The target is a response regulator from Cyanophyceae, possibly a single domain of it.

Target sequence: MILILENDPAFRKSLTTWLVLEGFSVQAAGDGITGLQLIQSQHPDAVICDLDLPKLNGLDVLKALRQNASVADTAFLLMSSNPNDKMRCQAQKLGANGFLEKRRMWNQLSLILKSCLSNQS

Starting binder sequence: SLIRRLRRRLHRKLGKVSSHEDKLRVIERFFRQAEREAPPSELPRVRLLKKVVEKFINYEYEN

In silico complex, binder last:
Amino acid sequence: MILILENDPAFRKSLTTWLVLEGFSVQAAGDGITGLQLIQSQHPDAVICDLDLPKLNGLDVLKALRQNASVADTAFLLMSSNPNDKMRCQAQKLGANGFLEKRRMWNQLSLILKSCLSNQS
Amino acid sequence: SLIRRLRRRLHRKLGKVSSHEDKLRVIERFFRQAEREAPPSELPRVRLLKKVVEKFINYEYEN
């Protein structure tokens, strides 16, 4: 199961639909507090998380996830509309498995599939 | 799966053009043929894939 954390309903719906078409089970949330609750209760195989989330931003979600032994190994991808080198470096230091450009998502989905679910047919 | 094969093929075709208008033309032509060739049971998913691809390509060229 893939968990999407994204505040924008249109982008959230489009990414959800795409992953469902690719054969994944998907859940989604619009904020970091709800997102962290779902991570802890559902134990997703991967999380795709917007950096800019209300209540608890994507870096704070990542920090909390990595500090919780029961979910610490969860595959975690950050995404941003306007990424820069500092954001990428910070994400890597916090243990993100990848960093995606939301404006280039069509070109980067294969990386998502490879890093999250190597055995998916 | 048909969806994954169509996605891979479309990804290659879209990589050959750079303008928003050219990408939309490629998408339209590609899915016109894909809808003609798809089994009836897959047609709703093929049409949904077209909508999703258009959304992401449009998002790529938004501010």

All structures and binding outcomes here are predictions, with no measurements behind them.

## Variant 1: E60D

E60D, in the binder's third helix, gives a much poorer predicted binder. E60 rests against target R103, and with aspartate the complex cannot be modelled confidently. Both residues are negatively charged, so glutamate's extra reach or greater helix preference may matter.

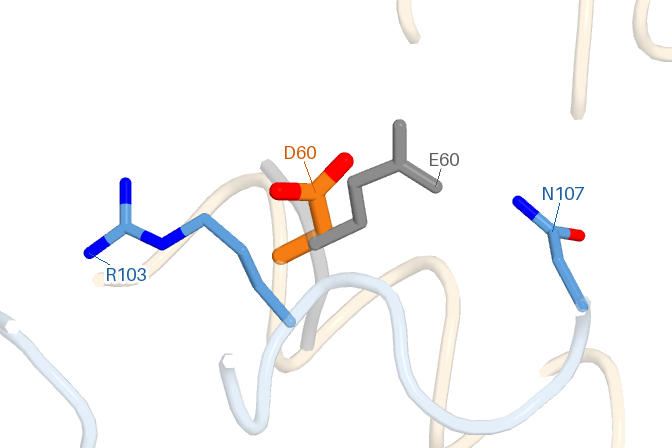
E60D near target R103 and N107, with the old side chain gray, the new one orange and target residues blue. Each close-up shows one of several predicted models, with close polar atoms joined by dashes; the text goes by what most predictions agree on, which may be fewer bonds.

## Variant 2: E62A

E62A leaves predicted binding about the same and is not kept. This position in the binder's terminal loop hydrogen-bonds to target R103 through its own backbone. Alanine keeps that bond, suggesting the glutamate side chain adds little.

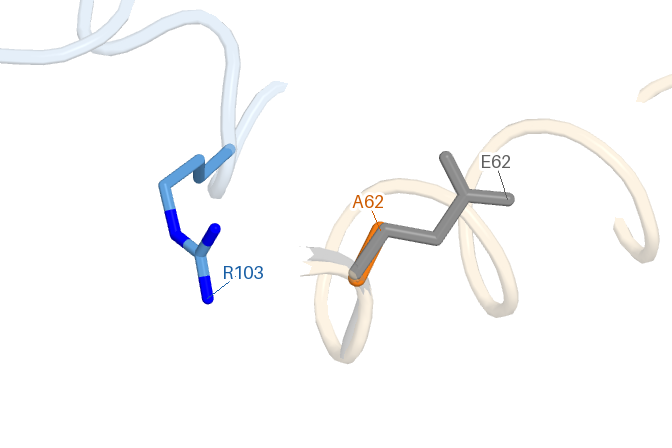
E62A beside target R103.

## Variant 3: E60A

With E60A, the design is a far poorer predicted binder. Alanine removes most of the side chain that meets target R103, and no reliable binding arrangement emerges. Since alanine favors helices, helix preference alone is unlikely to explain glutamate's advantage.

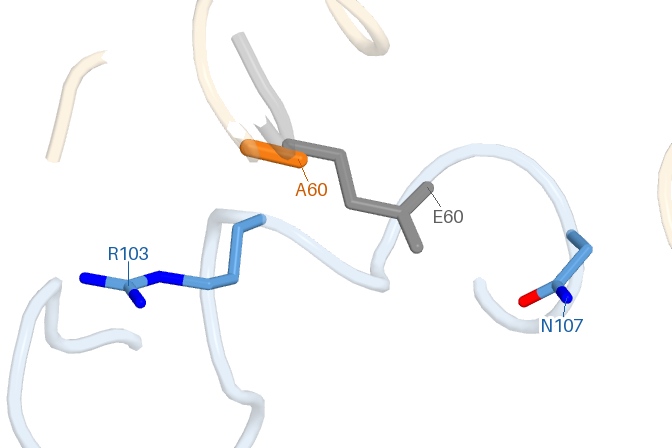
E60A with target R103 and N107.

## Variant 4: L49I

L49I, in helix 3, makes a much poorer predicted binder. L49 contacts target L21, whereas the isoleucine variant has no dependable placement. Isoleucine is similarly hydrophobic but branches closer to the backbone, which points to a problem of shape.

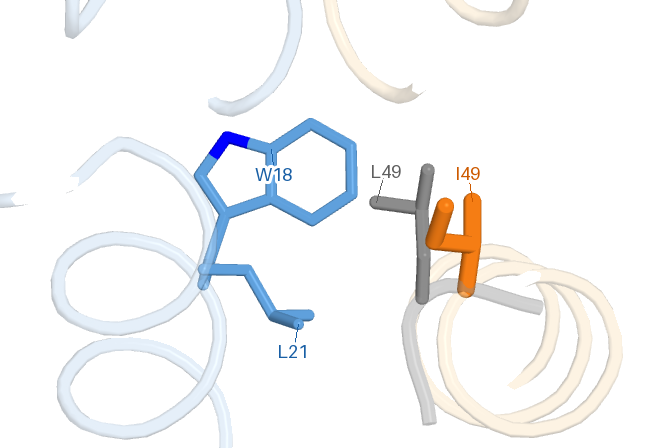
L49I near target W18 and L21.

## Variant 5: R4K+E60P

R4K+E60P is a far poorer predicted binder. In the working design, R4 on helix 1 forms a salt bridge with target E22 and hydrogen-bonds to its backbone, while E60 meets target R103. The variant's placement is uncertain. Proline could disrupt helix 3 and lysine offers fewer hydrogen bonds than arginine, but their effects cannot be separated.

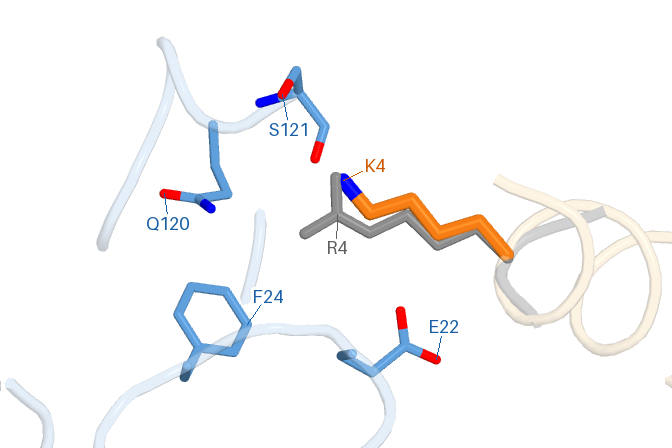
R4K overlaid on the earlier design's pose, with target E22, F24, Q120 and S121.

## Variant 6: L49F

L49F makes a much better predicted binder and becomes the working design. Phenylalanine retains leucine's contact with target L21 and also reaches target W106. Elsewhere, binder H11 gains a hydrogen bond to target N107. The larger ring probably fills hydrophobic space between the two target side chains without isoleucine's crowding near the backbone.

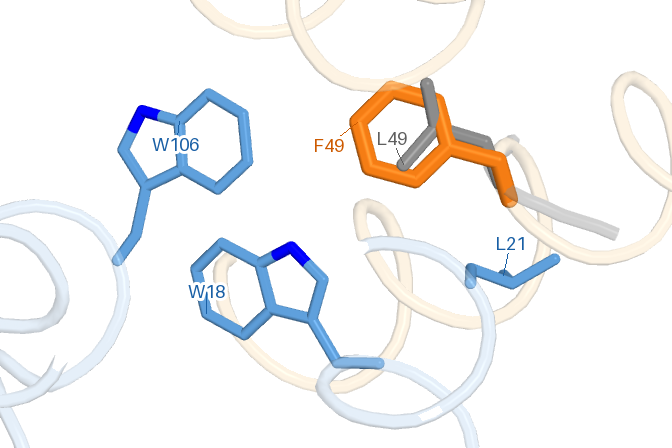
L49F among target W18, L21 and W106.

## Variant 7: E60S

Adding E60S yields a far poorer predicted binder. E60 only grazes target R103 in the working design, and serine makes a hydrogen bond to that residue's backbone. These contacts do not explain the loss, though serine is short, like aspartate and alanine.

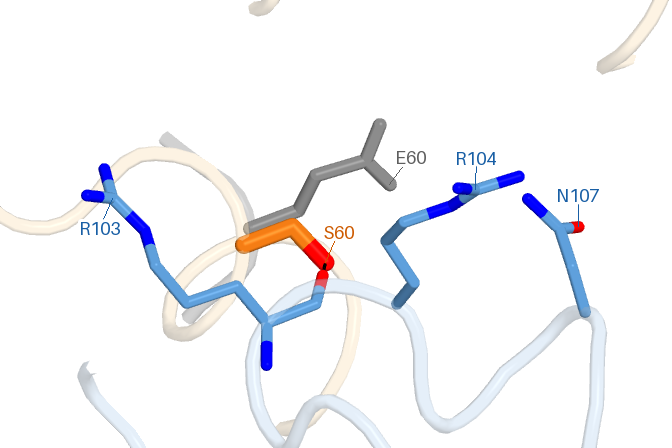
E60S with target R103, R104 and N107.

## Variant 8: I3L+L48N

Together, I3L+L48N produce a much poorer predicted binder. I3 on helix 1 and L48 on helix 3 both touch target L21, and L48 also meets target T17. The variant has no trustworthy bound model. A polar amide may suit this largely nonpolar patch badly, but neither change is tested alone.

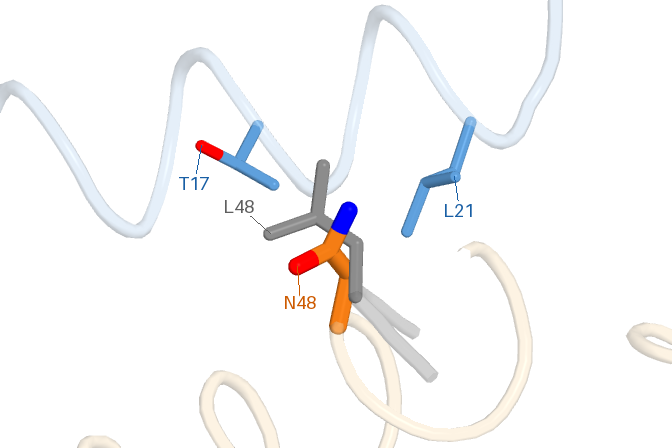
L48N beside target T17 and L21.

## Variant 9: L10H

L10H, in helix 1, results in a far poorer predicted binder. L10 is one of the hydrophobic side chains around target W106, and with histidine the binder cannot be placed reliably. The more polar ring probably covers the tryptophan less well.

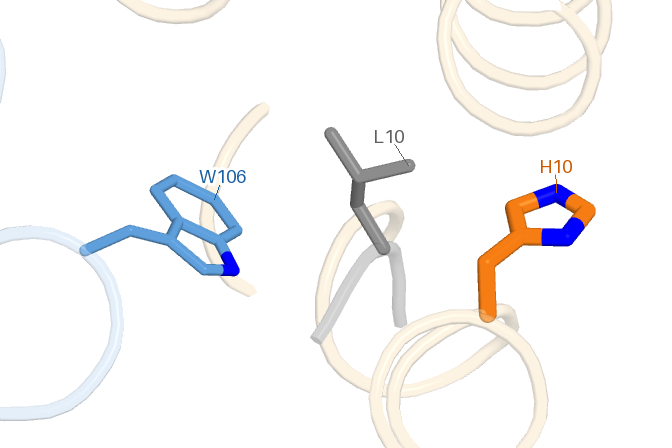
L10H overlaid on the earlier design's pose, beside target W106.

## Variant 10: N63S

N63S makes no appreciable difference to predicted binding, so N63 stays. The binder's last residue only brushes target R103 as either asparagine or serine, consistent with a minor role at the edge of the interface.

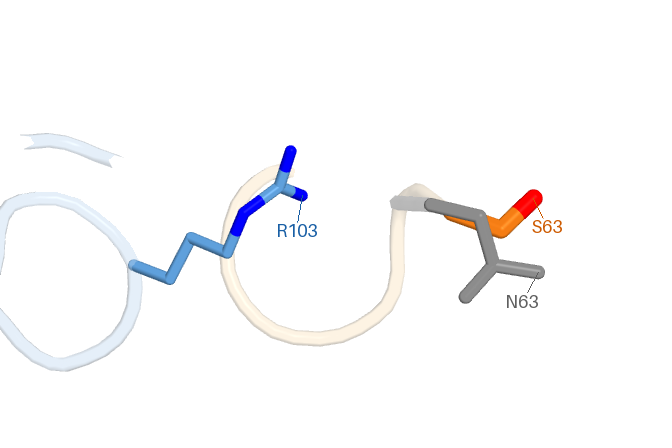
N63S near target R103.

## Variant 11: R7N

The helix 1 change R7N gives a much poorer predicted binder. R7 lies against target W18, E22 and W106 and forms a salt bridge with E22. Asparagine still touches W18 and hydrogen-bonds to E22, but loses the salt bridge and the W106 contact. Binder F49 also loses W106. New contacts from binder H11 to target N107 and binder F56 to W106 apparently cannot replace arginine's charge and reach.

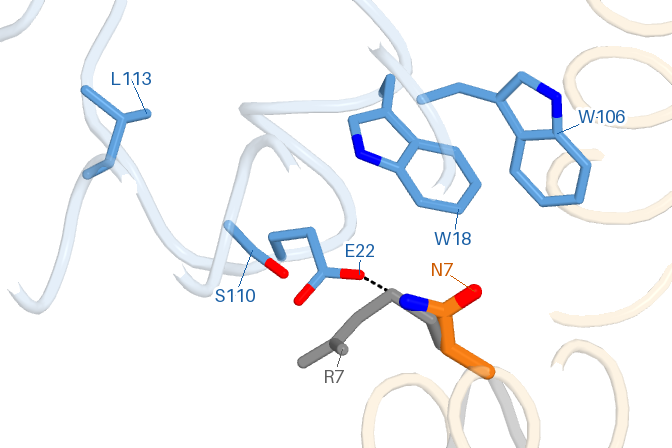
R7N with target W18, E22, W106, S110 and L113.

## Variant 12: H11Q+E62A

H11Q+E62A is a better predicted binder, and both changes join L49F in the working design. On helix 1, glutamine keeps histidine's contact with target W106 but trades a hydrogen bond to target N107 for one to the W106 backbone. Binder A62 preserves its backbone bond to target R103. Because E62A alone is neutral in the starting design, H11Q is the likelier source of the gain.

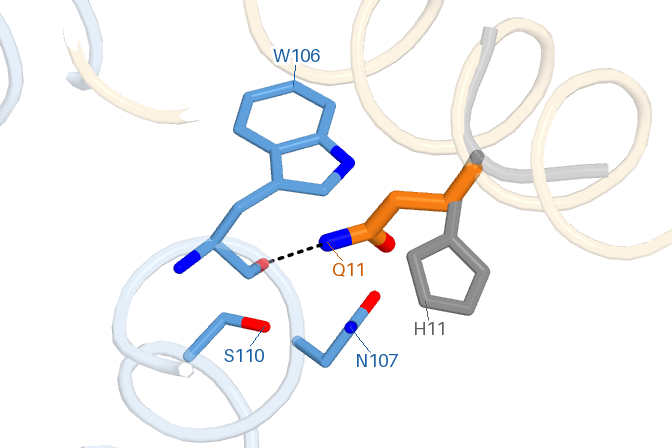
H11Q near target W106, N107 and S110.

## Variant 13: Q11L

Q11L turns the working design into a far poorer predicted binder. Leucine touches target W106 and N107, but its side chain cannot hydrogen-bond to the W106 backbone. Binder R4 also loses its packing and salt bridge with target E22, and binder R7 loses W106, although binder F49 and F56 gain contacts with target W18 and W106, respectively. Glutamine's bond may help hold helix 1 in position.

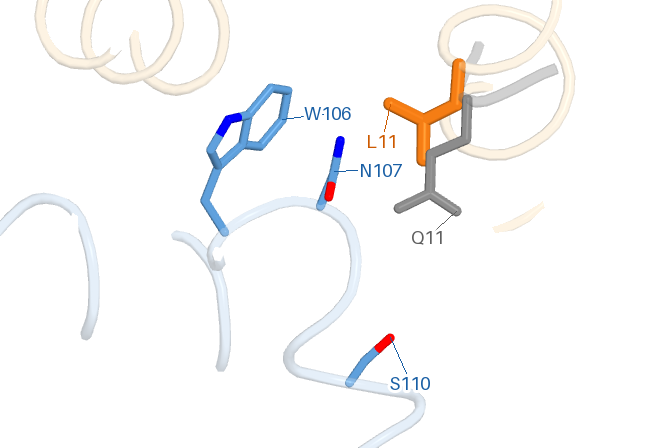
Q11L beside target W106, N107 and S110.

## Variant 14: E60K

E60K makes a poorer predicted binder. Here E60 both lies against target R103 and hydrogen-bonds to it through the binder backbone. Lysine hardly reaches R103, and binder A62 loses its bond to that residue too. Charge repulsion is plausible, yet the penalty is smaller than for aspartate, alanine or serine in earlier designs, so length may count as well.

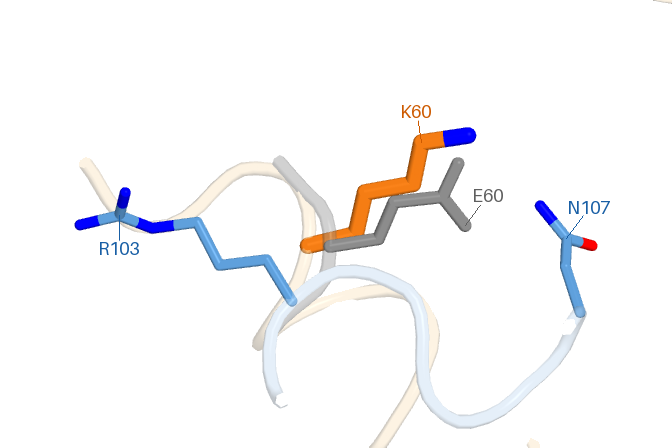
E60K with target R103 and N107.

## Variant 15: Q11F+Y59D

With Q11F+Y59D, the design is a much poorer predicted binder. No convincing complex is found. Phenylalanine cannot make Q11's hydrogen bond to the target W106 backbone. On helix 3, aspartate replaces a tyrosine that contacts target F11, K102 and R103 and hydrogen-bonds to target S81. Either loss, or both, could be responsible.

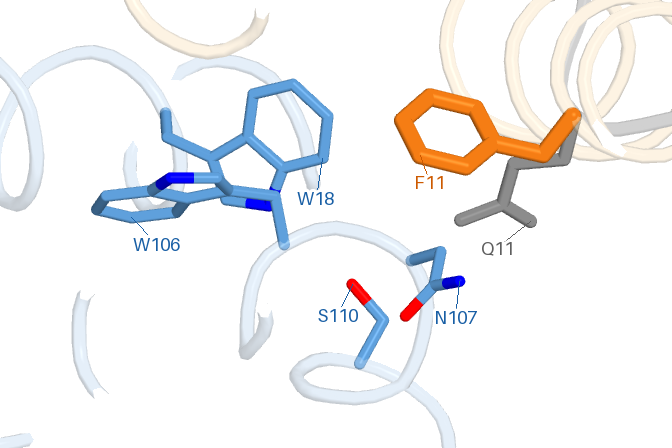
Q11F among target W18, W106, N107 and S110.

## Variant 16: R7T+R45L

R7T+R45L yields a far poorer predicted binder. Threonine touches target W106 and hydrogen-bonds to target E22, but lacks R7's salt bridge, its contact with target W18 and its hydrogen bond to target S110. On helix 3, leucine keeps R45's contact with target L21 but not the bond to its backbone. Binder R4 also loses its packing and backbone hydrogen bond with E22. The eroded polar network probably matters, though neither change can be singled out.

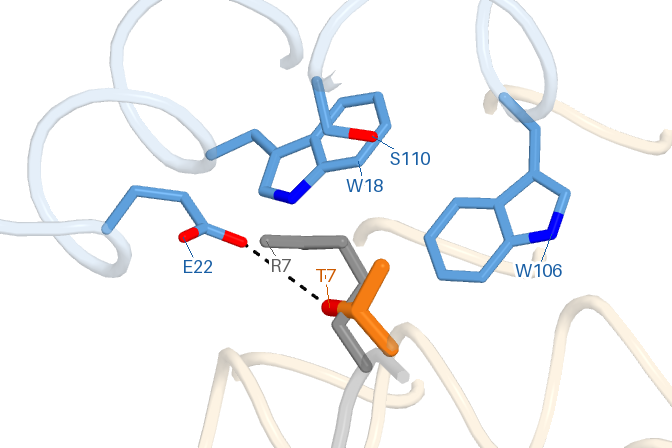
R7T with target W18, E22, W106 and S110.

## Variant 17: K55F

K55F, in helix 3, gives a better predicted binder and is kept. Lysine only skims target S14, whereas phenylalanine sits against target A10, F11 and S14. The ring appears to extend the hydrophobic interface over a patch that lysine leaves mostly unused.

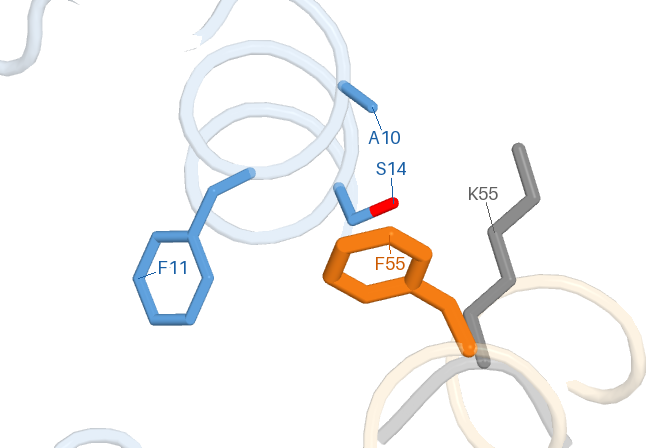
K55F beside target A10, F11 and S14.

## The resulting design

The best design overall carries H11Q+L49F+K55F+E62A. It is a much better predicted binder than the start, and its interface is modelled with confidence.

Final binder sequence: SLIRRLRRRLQRKLGKVSSHEDKLRVIERFFRQAEREAPPSELPRVRLFKKVVEFFINYEYAN

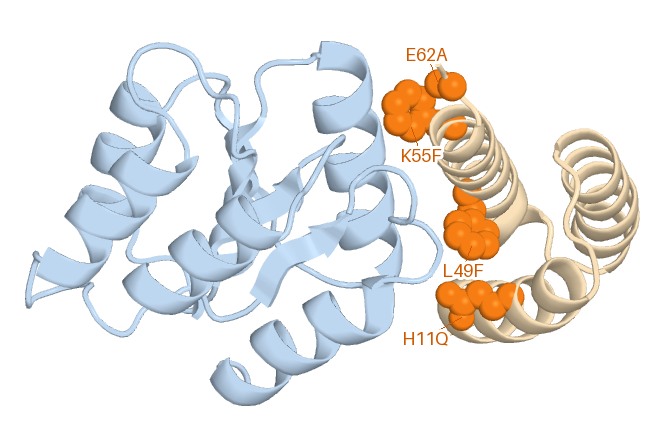
The whole final complex, with the target pale blue, the binder pale orange and the side chains changed by H11Q+L49F+K55F+E62A as orange spheres.

## What this target wants

The predictions favor a broad hydrophobic face over target W18, L21 and W106. Binder F49 spans these residues in the final model. Binder L10, L14, V53 and I57 surround W106, I3 and L48 cover L21, and V52 meets W18. Aromatic side chains at binder positions 55, 56 and 59 extend this face around target F11. Single changes support phenylalanine at 49 and 55 and leucine at 10, while the other assignments rest on modelled contacts or paired changes.

Around that face, the predictions favor polar side chains with reach: binder arginines at 4 and 7 for target E22, arginine at 45 for the target L21 backbone, glutamine at 11 for the target W106 backbone, and glutamate at 60 beside target R103. Binder positions 62 and 63 tolerate the small replacements tried.

For predicted binding, the binder changes to avoid are shortening R7 or E60, reversing the charge at 60, and placing histidine at 10, leucine at 11 or isoleucine at 49. Added hydrophobic bulk is favored where it reaches new target surface without sacrificing a hydrogen bond or salt bridge.